The starting design is a nanobody that lies against a largely helical face of its target, a GIY-YIG domain-containing protein from the Patescibacteria group. Every structure and binding effect described here is a computational prediction, with nothing measured.

Target sequence: MYFVYFLQSLKNNKVYIGSTEKLPEIRLKEHNEGTNKFTRNNRPLKLVYFEKYFCKQDSTAREKFYKSGFGKMIKKIIIQTINNNAQFQPKADRPMAEVRVLH

Starting nanobody: EVQLQESGGGLVQAGGSLRLSCAASGSIANYDIMGWYRQAPGKQREVVAVIFRSGTPLYVDSVKGRFTISRDNAKNTVYLQMNSLKPEDTAVYYCNVHNPGRSGNNEWGKGTLVTVSS

The predicted pose of the binder on its target:
Amino acid sequence: MYFVYFLQSLKNNKVYIGSTEKLPEIRLKEHNEGTNKFTRNNRPLKLVYFEKYFCKQDSTAREKFYKSGFGKMIKKIIIQTINNNAQFQPKADRPMAEVRVLH
Amino acid sequence: EVQLQESGGGLVQAGGSLRLSCAASGSIANYDIMGWYRQAPGKQREVVAVIFRSGTPLYVDSVKGRFTISRDNAKNTVYLQMNSLKPEDTAVYYCNVHNPGRSGNNEWGKGTLVTVSS
């Protein structure tokens, strides 16, 4: 089971995109412990969004997508929607993915 | 791979409505993200609205409440209903279908011009 997740800094609102085989909440805790050099200075972080994949290849491709110029546009709209609507919960009905919004 | 053809653009007065259609030459059921993008003269292309395979829509703030995206998999068509149009909505509107998964397929239409006069 594989996840693509967004962490948002409570300090500066910057968004980090990652993928993991761990539960996203466990991965969040590791980031907040300061073990990741890319998020260490942006702590504390909150988990705002994740997607669940059954295949590692799909989760890896999705992470790469969200980091691309095209995918960043989609990421910005996702974050915007979460920030404006605390009840926003996109449904996962794709065969290889579940989508969760966390507040 | 599919080919996309946009239609429904044109000249409309501010406050008016248009409905854009994006007809695909084949099945769109396997694409994860479908949407509408626009490019005004001298500006970068921006996202307007997307719809996921799940049916979940997302909108840029400037069109939220005025535009509605939808899809019809049986007709292989994506729609954009544009209400309360403003001169700032003037642009070439492009349809896109994208699957960022295993294959990374990405297909663009040729665009349809929308002009909103004051």

Numbering runs sequentially along each chain, without an antibody scheme. The binder's framework supplies much of the contact: Y37 and W108 rest on target F70, and V47 on target I77. In CDR2, binder L58 nestles among target I77, I78, T81 and F88. In CDR3, H98 and P100 cover target F65. Two salt bridges join binder D32 to target R62 and binder R102 to target D58. This design is the first running best.

Problem: A design swaps D to S at position 32, P to Y at 100 and R to Y at 102. Is it predicted to bind worse than the running best?

Solution: Yes, far worse. The swaps remove both charged side chains behind the salt bridges, along with the proline resting on target R62 and F65. No reliable binding arrangement emerges, so the three effects can't be separated.

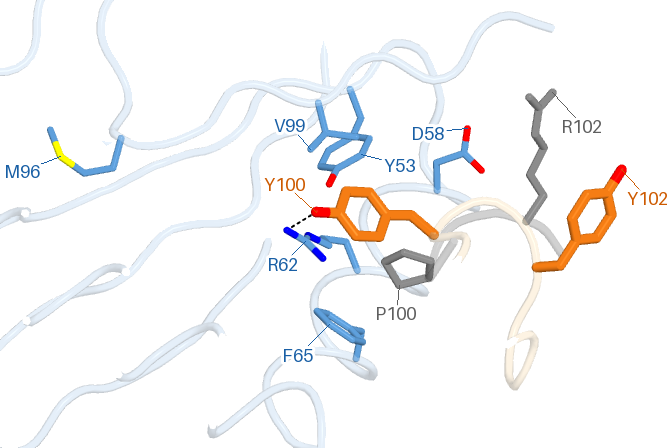
P to Y at 100 and R to Y at 102 near target D58, R62 and F65, with old side chains gray, new ones orange and target residues blue. Each close-up shows one of several predicted models, with close polar atoms joined by dashes; only those that persist from model to model count as bonds in the text.

Problem: Claim: swapping D to G at position 32 and Y to S at 59 leaves predicted binding about the same. True or false?

Solution: False; it is expected to bind far worse. Glycine cannot form a salt bridge with target R62, and binder Y59 only grazes target I77 and Q80 to begin with. With no dependable model of the complex, the cause stays unclear.

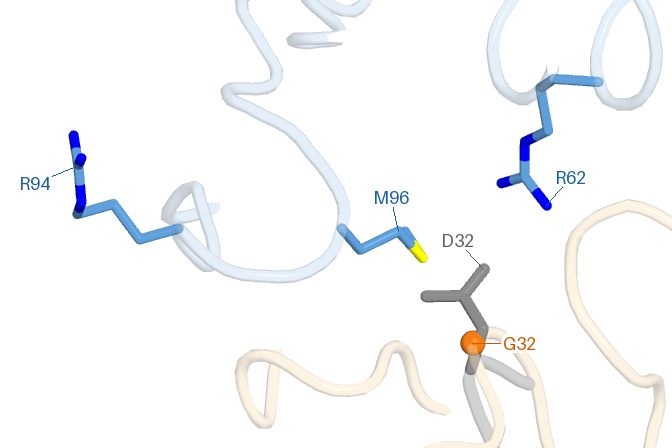
D to G at 32, with target R62, R94 and M96.

Problem: Is predicted binding enhanced by swapping R to T at position 53, L to Y at 58 and R to G at 102?

Solution: Yes, enhanced. The binder shifts on the target. Its new Y58 lies against target I77 and Q80 and hydrogen-bonds to Q80, while its F52 settles onto target I77, T81 and F88, a patch the leucine used to cover. Binder position 53 loses a faint contact. Both salt bridges disappear, as does binder D61's hydrogen bond to target N84, so better aromatic packing plausibly outweighs those losses. All three swaps carry forward into the new running best.

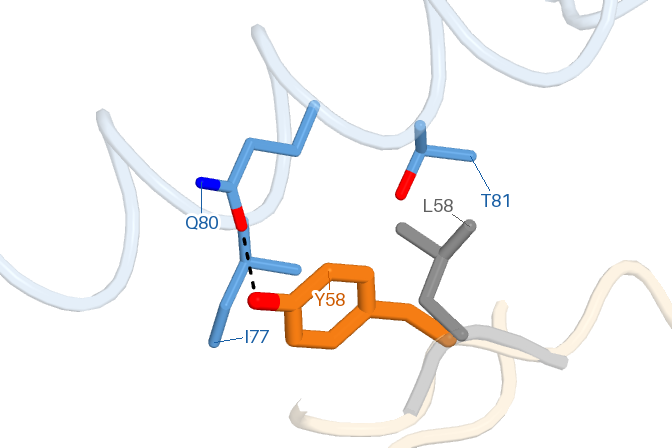
L to Y at 58, with the old binder overlaid on the new pose, beside target I77, Q80 and T81.

Problem: T to L at position 56 and N to L at 99: keep or toss, going by predicted binding?

Solution: Toss; modelled binding worsens sharply. Binder L56 keeps the threonine's contact with target F88 and adds N85. Binder position 99 trades a glancing touch on target R62 for equally faint ones on target E98 and R100. These contacts don't explain so large a drop.

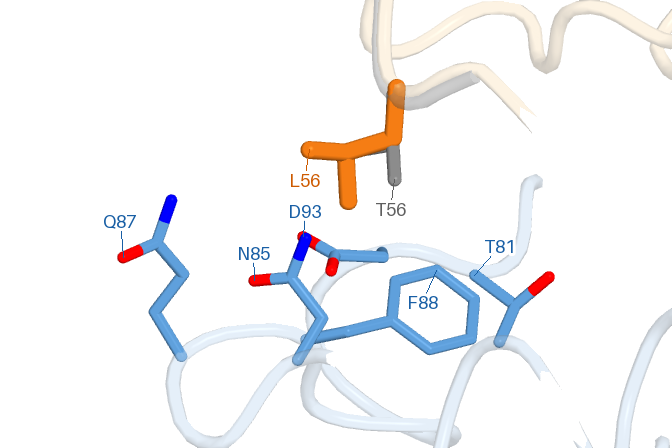
T to L at 56, with target T81, N85 and F88.

Problem: Does swapping T to E at position 53 and P to F at 100 hurt predicted binding?

Solution: No, it helps. Where the proline touches only target R62, binder F100 also reaches target I78, P90 and M96, nonpolar side chains that suit an aromatic ring. The backbone of binder G101 gains a hydrogen bond to target Y53. Binder E53 sits near the like charge of target D93, so the phenylalanine is the likelier source of the gain. Both swaps join the running best.

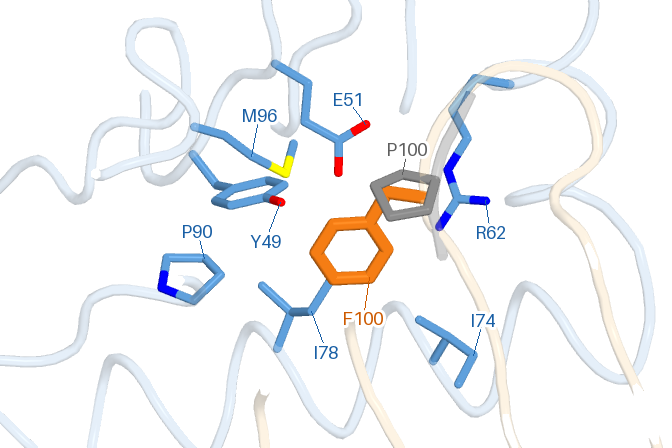
P to F at 100, among target R62, I78, P90 and M96.

Problem: With F to V at position 52, S to Q at 54 and F to W at 100, is predicted binding worse than the running best's?

Solution: Yes, much worse, and no convincing complex forms. Binder F52 now spans target I77, I78, T81, F88 and P90, probably too much surface for valine. Tryptophan may also crowd the site that binder F100 fills, while binder S54 has little contact to lose.

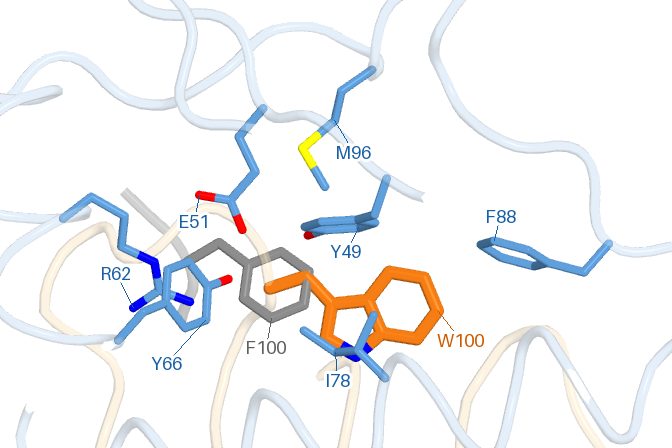
F to W at 100, with target R62, Y66, I78 and M96.

Problem: Claim: a design with S to D at position 54 and N to Q at 96 is predicted to match the running best. True or false?

Solution: False; computed binding is far worse, with no trustworthy pose. Binder S54 only brushes target Q89, whereas binder N96 sits against target F70. The added charge or the longer amide could be responsible, but the contacts can't say which.

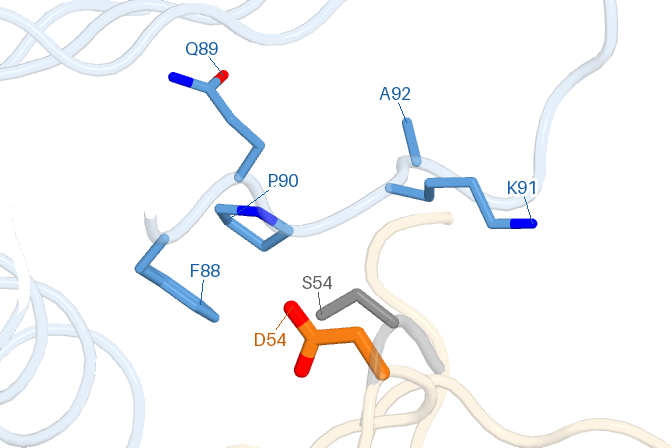
S to D at 54, beside target Q89, P90 and K91.

Problem: Do F to M at position 52, E to S at 53 and G to P at 102 enhance predicted binding?

Solution: No, they diminish it. Binder M52 holds target I77, T81 and F88 but lets go of I78 and P90, and binder T56 slips off target F88. Serine removes the like-charge pairing with target D93. Proline keeps the glycine's backbone hydrogen bond with target R62 and adds contact with target Y53 and D58. The thinner packing around binder position 52 looks like the cost.

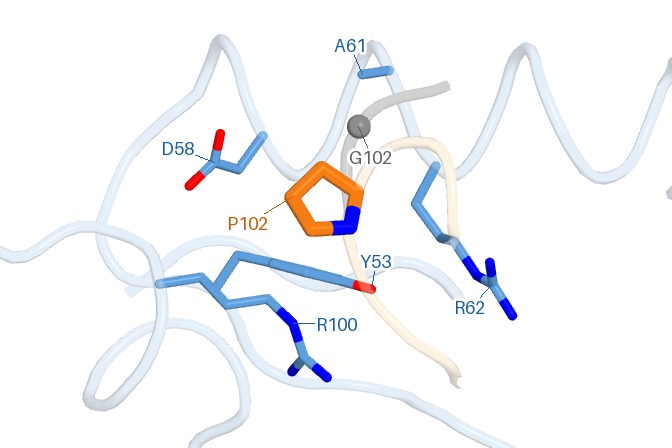
G to P at 102, near target Y53, D58 and R62.

Problem: G to P at position 102 and S to R at 103: keep or toss, as far as predicted binding goes?

Solution: Either; modelled binding is essentially unaffected, and the running best stays. Proline makes the same contacts as before, and binder R103 leans on target A61, which the serine only skims. Binder G101 gains a backbone hydrogen bond to target R62, but binder F100 loses its packing there. Proline seems tolerated, which points to position 52 or 53 for the previous design's drop.

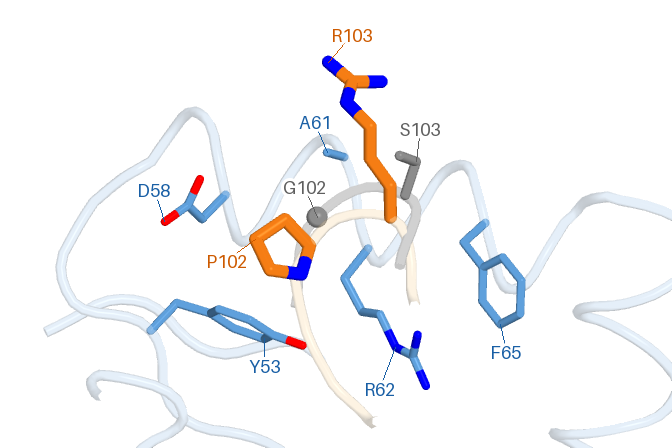
G to P at 102 and S to R at 103, with target Y53, D58, A61 and R62.

Problem: Does swapping E to L at position 53 and S to N at 54 hurt predicted binding?

Solution: No, it is essentially unchanged, so neither swap is carried forward. Neither new side chain holds a steady contact. Removing the negative charge near target D93 brings no evident gain, suggesting that the repulsion costs little and that the glutamate itself is dispensable.

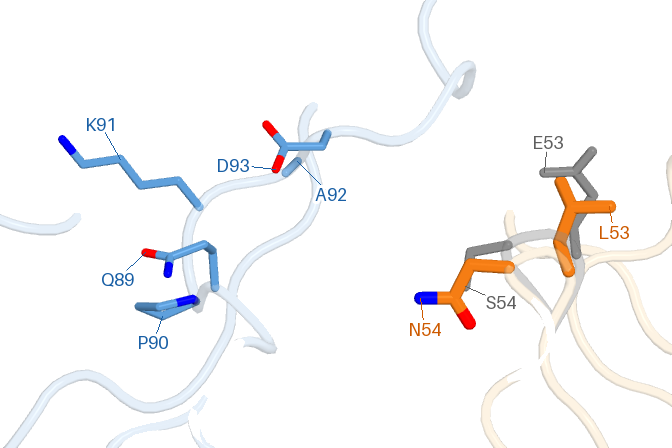
E to L at 53 and S to N at 54, beside target Q89, K91 and D93.

Problem: Is a design with D to Q at position 32, Y to R at 58 and F to M at 100 predicted to bind worse than the running best?

Solution: Yes, by a wide margin, and it finds no credible placement. Binder D32 by now hardly reaches target K91, but the other swaps remove two well-seated rings: binder Y58 on target I77 and Q80, and binder F100 in its mostly nonpolar site. Flexible chains may be poor substitutes.

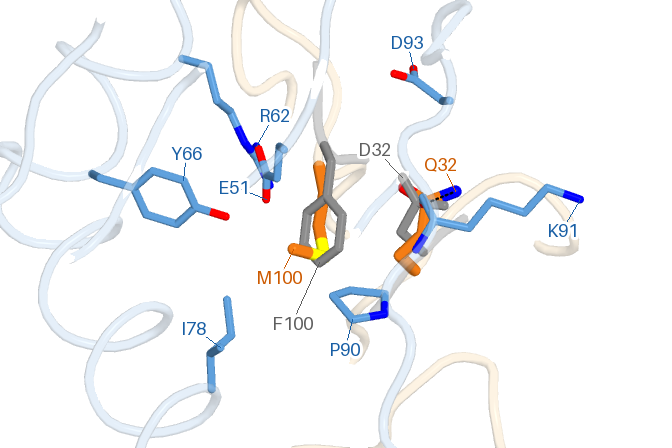
F to M at 100 and D to Q at 32, with target R62, I78, P90 and K91.

Problem: Claim: N to H at position 96, F to L at 100 and G to I at 102 leave predicted binding about equal. True or false?

Solution: False; the design is expected to bind worse. Histidine preserves the contact with target F70, though binder N106 loses its own. Leucine retains only target M96 from the phenylalanine's partners, and binder position 102 loses its backbone hydrogen bond with target R62. New contacts with target M73 and N85 apparently don't compensate.

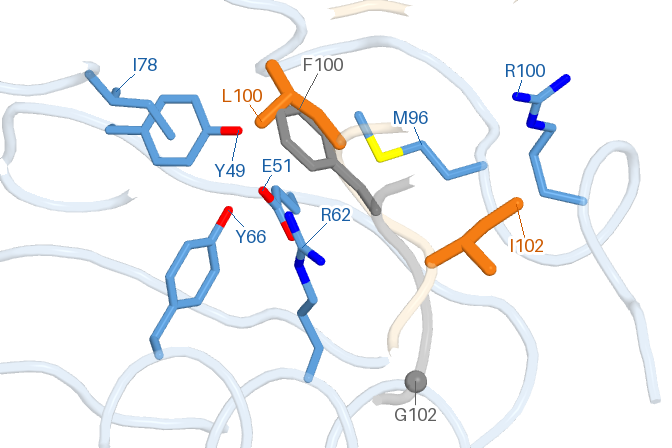
F to L at 100 and G to I at 102, with target R62, I78 and M96.

Problem: Is predicted binding enhanced by S to M at position 54, F to H at 100 and G to D at 104?

Solution: No, diminished. Binder H100 touches target E51 and R62 and hydrogen-bonds to R62, but leaves I78, P90 and M96. Neither other new side chain engages steadily. Binder G102 loses its backbone bond with target R62, and binder I33 its contact with target I74. A polar ring seems a poor trade for nonpolar packing.

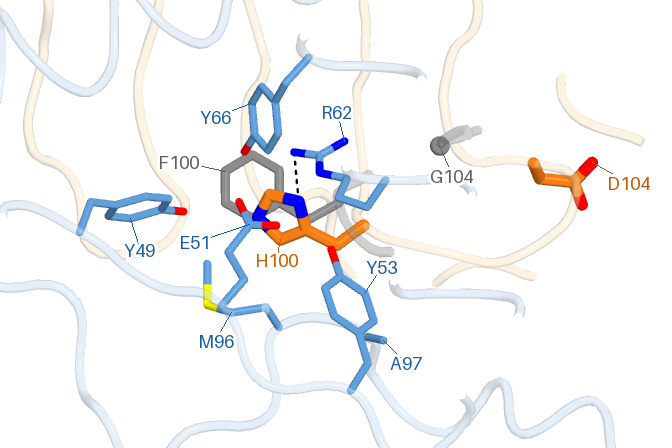
F to H at 100 and G to D at 104, with target E51, R62 and M96.

Problem: I to K at position 33 and G to V at 102: keep or toss, judging by predicted binding?

Solution: Toss; computed binding falls steeply, with no well-defined pose. Lysine puts a charge where binder I33 meets the nonpolar target I74, and branched valine may disturb the backbone bond with target R62. Either could contribute.

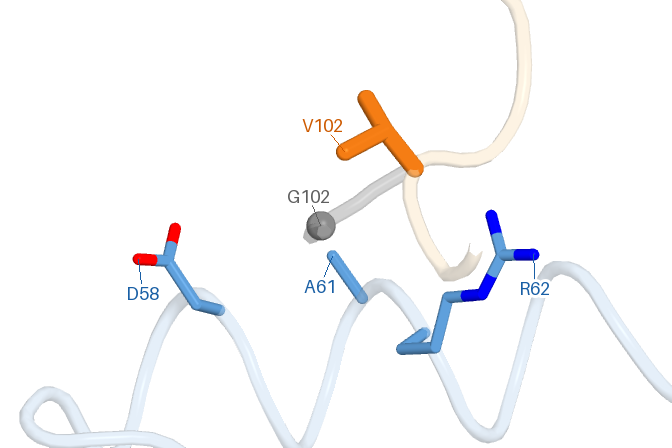
G to V at 102, overlaid on the earlier design's pose, near target D58, A61 and R62.

Problem: Do F to L at position 52, F to W at 100 and G to L at 102 hurt predicted binding?

Solution: Yes, badly, and the model gives no reliable arrangement. Both of the binder's broadly packed phenylalanines change, one shrinking and one growing, while bulk is added beside target R62. A poorer shape match is plausible, though no single swap can be blamed.

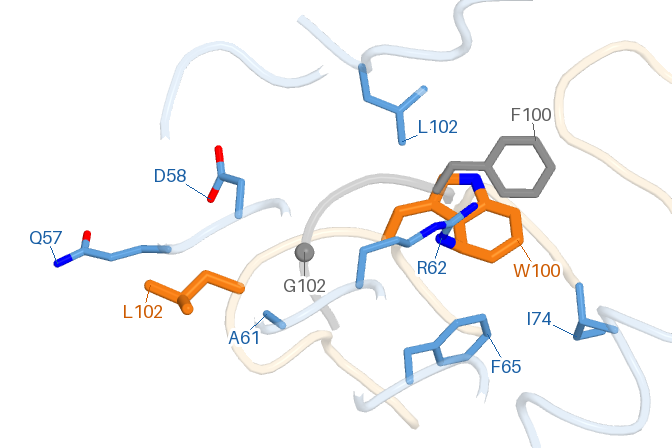
F to W at 100 and G to L at 102, with target D58, R62, F65 and I74.

Problem: With F to P at position 100 and G to Y at 102, is predicted binding worse than the running best's?

Solution: Yes, far worse. Proline makes a backbone hydrogen bond to target Y53 but none of the phenylalanine's packing. Tyrosine merely skirts target Q57, D58 and A61, and the backbone bond with target R62 is gone. Losing both CDR3 holds probably explains the fall.

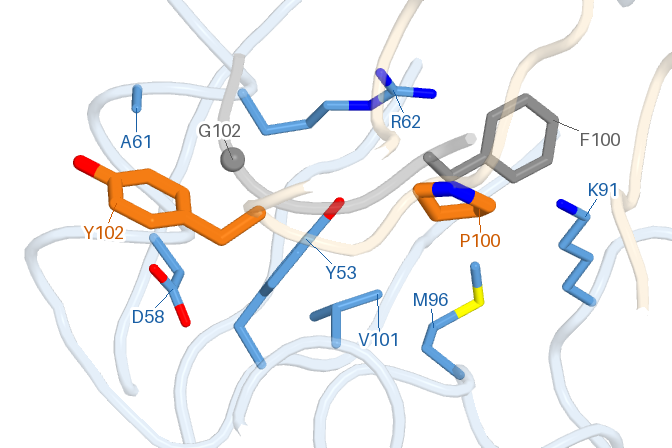
F to P at 100 and G to Y at 102, with target Y53, D58, A61 and R62.

The best design overall is the fifth. Relative to the start, it carries R to E at position 53, L to Y at 58, P to F at 100 and R to G at 102. It is predicted to bind far better than the starting nanobody, with moderate confidence in the modelled interface.

Final nanobody: EVQLQESGGGLVQAGGSLRLSCAASGSIANYDIMGWYRQAPGKQREVVAVIFESGTPYYVDSVKGRFTISRDNAKNTVYLQMNSLKPEDTAVYYCNVHNFGGSGNNEWGKGTLVTVSS

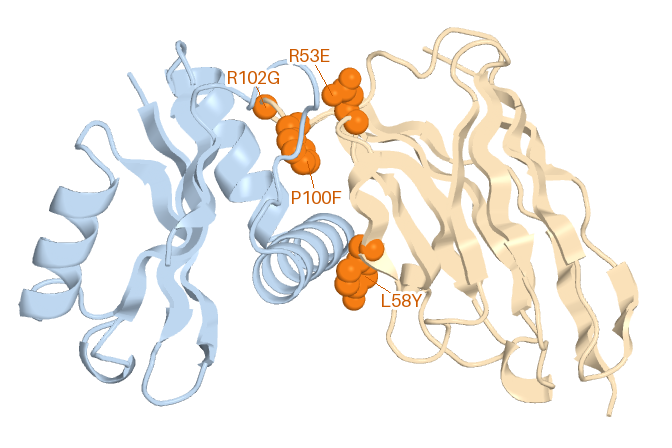
The whole final complex, with the target pale blue, the binder pale orange and side chains that differ from the start as orange spheres.

For this target, the predictions favor aromatic and nonpolar packing over the original salt bridges. Binder F52 and F100 cover the surface formed by target I77, I78, F88, P90 and M96, while binder Y58 combines packing with a hydrogen bond to target Q80. Binder I33 suits target I74, and binder Y37, N96 and W108 gather around target F70. At binder position 102, glycine or proline preserves the backbone bond with target R62, and position 53 appears flexible in what it accepts.

The predictions disfavor smaller side chains at binder position 52, anything tried in place of phenylalanine at 100, bulky hydrophobic residues at 102, and positive charge at 33 or 58. Since every design changes several positions at once, these preferences are inferences from combinations of swaps.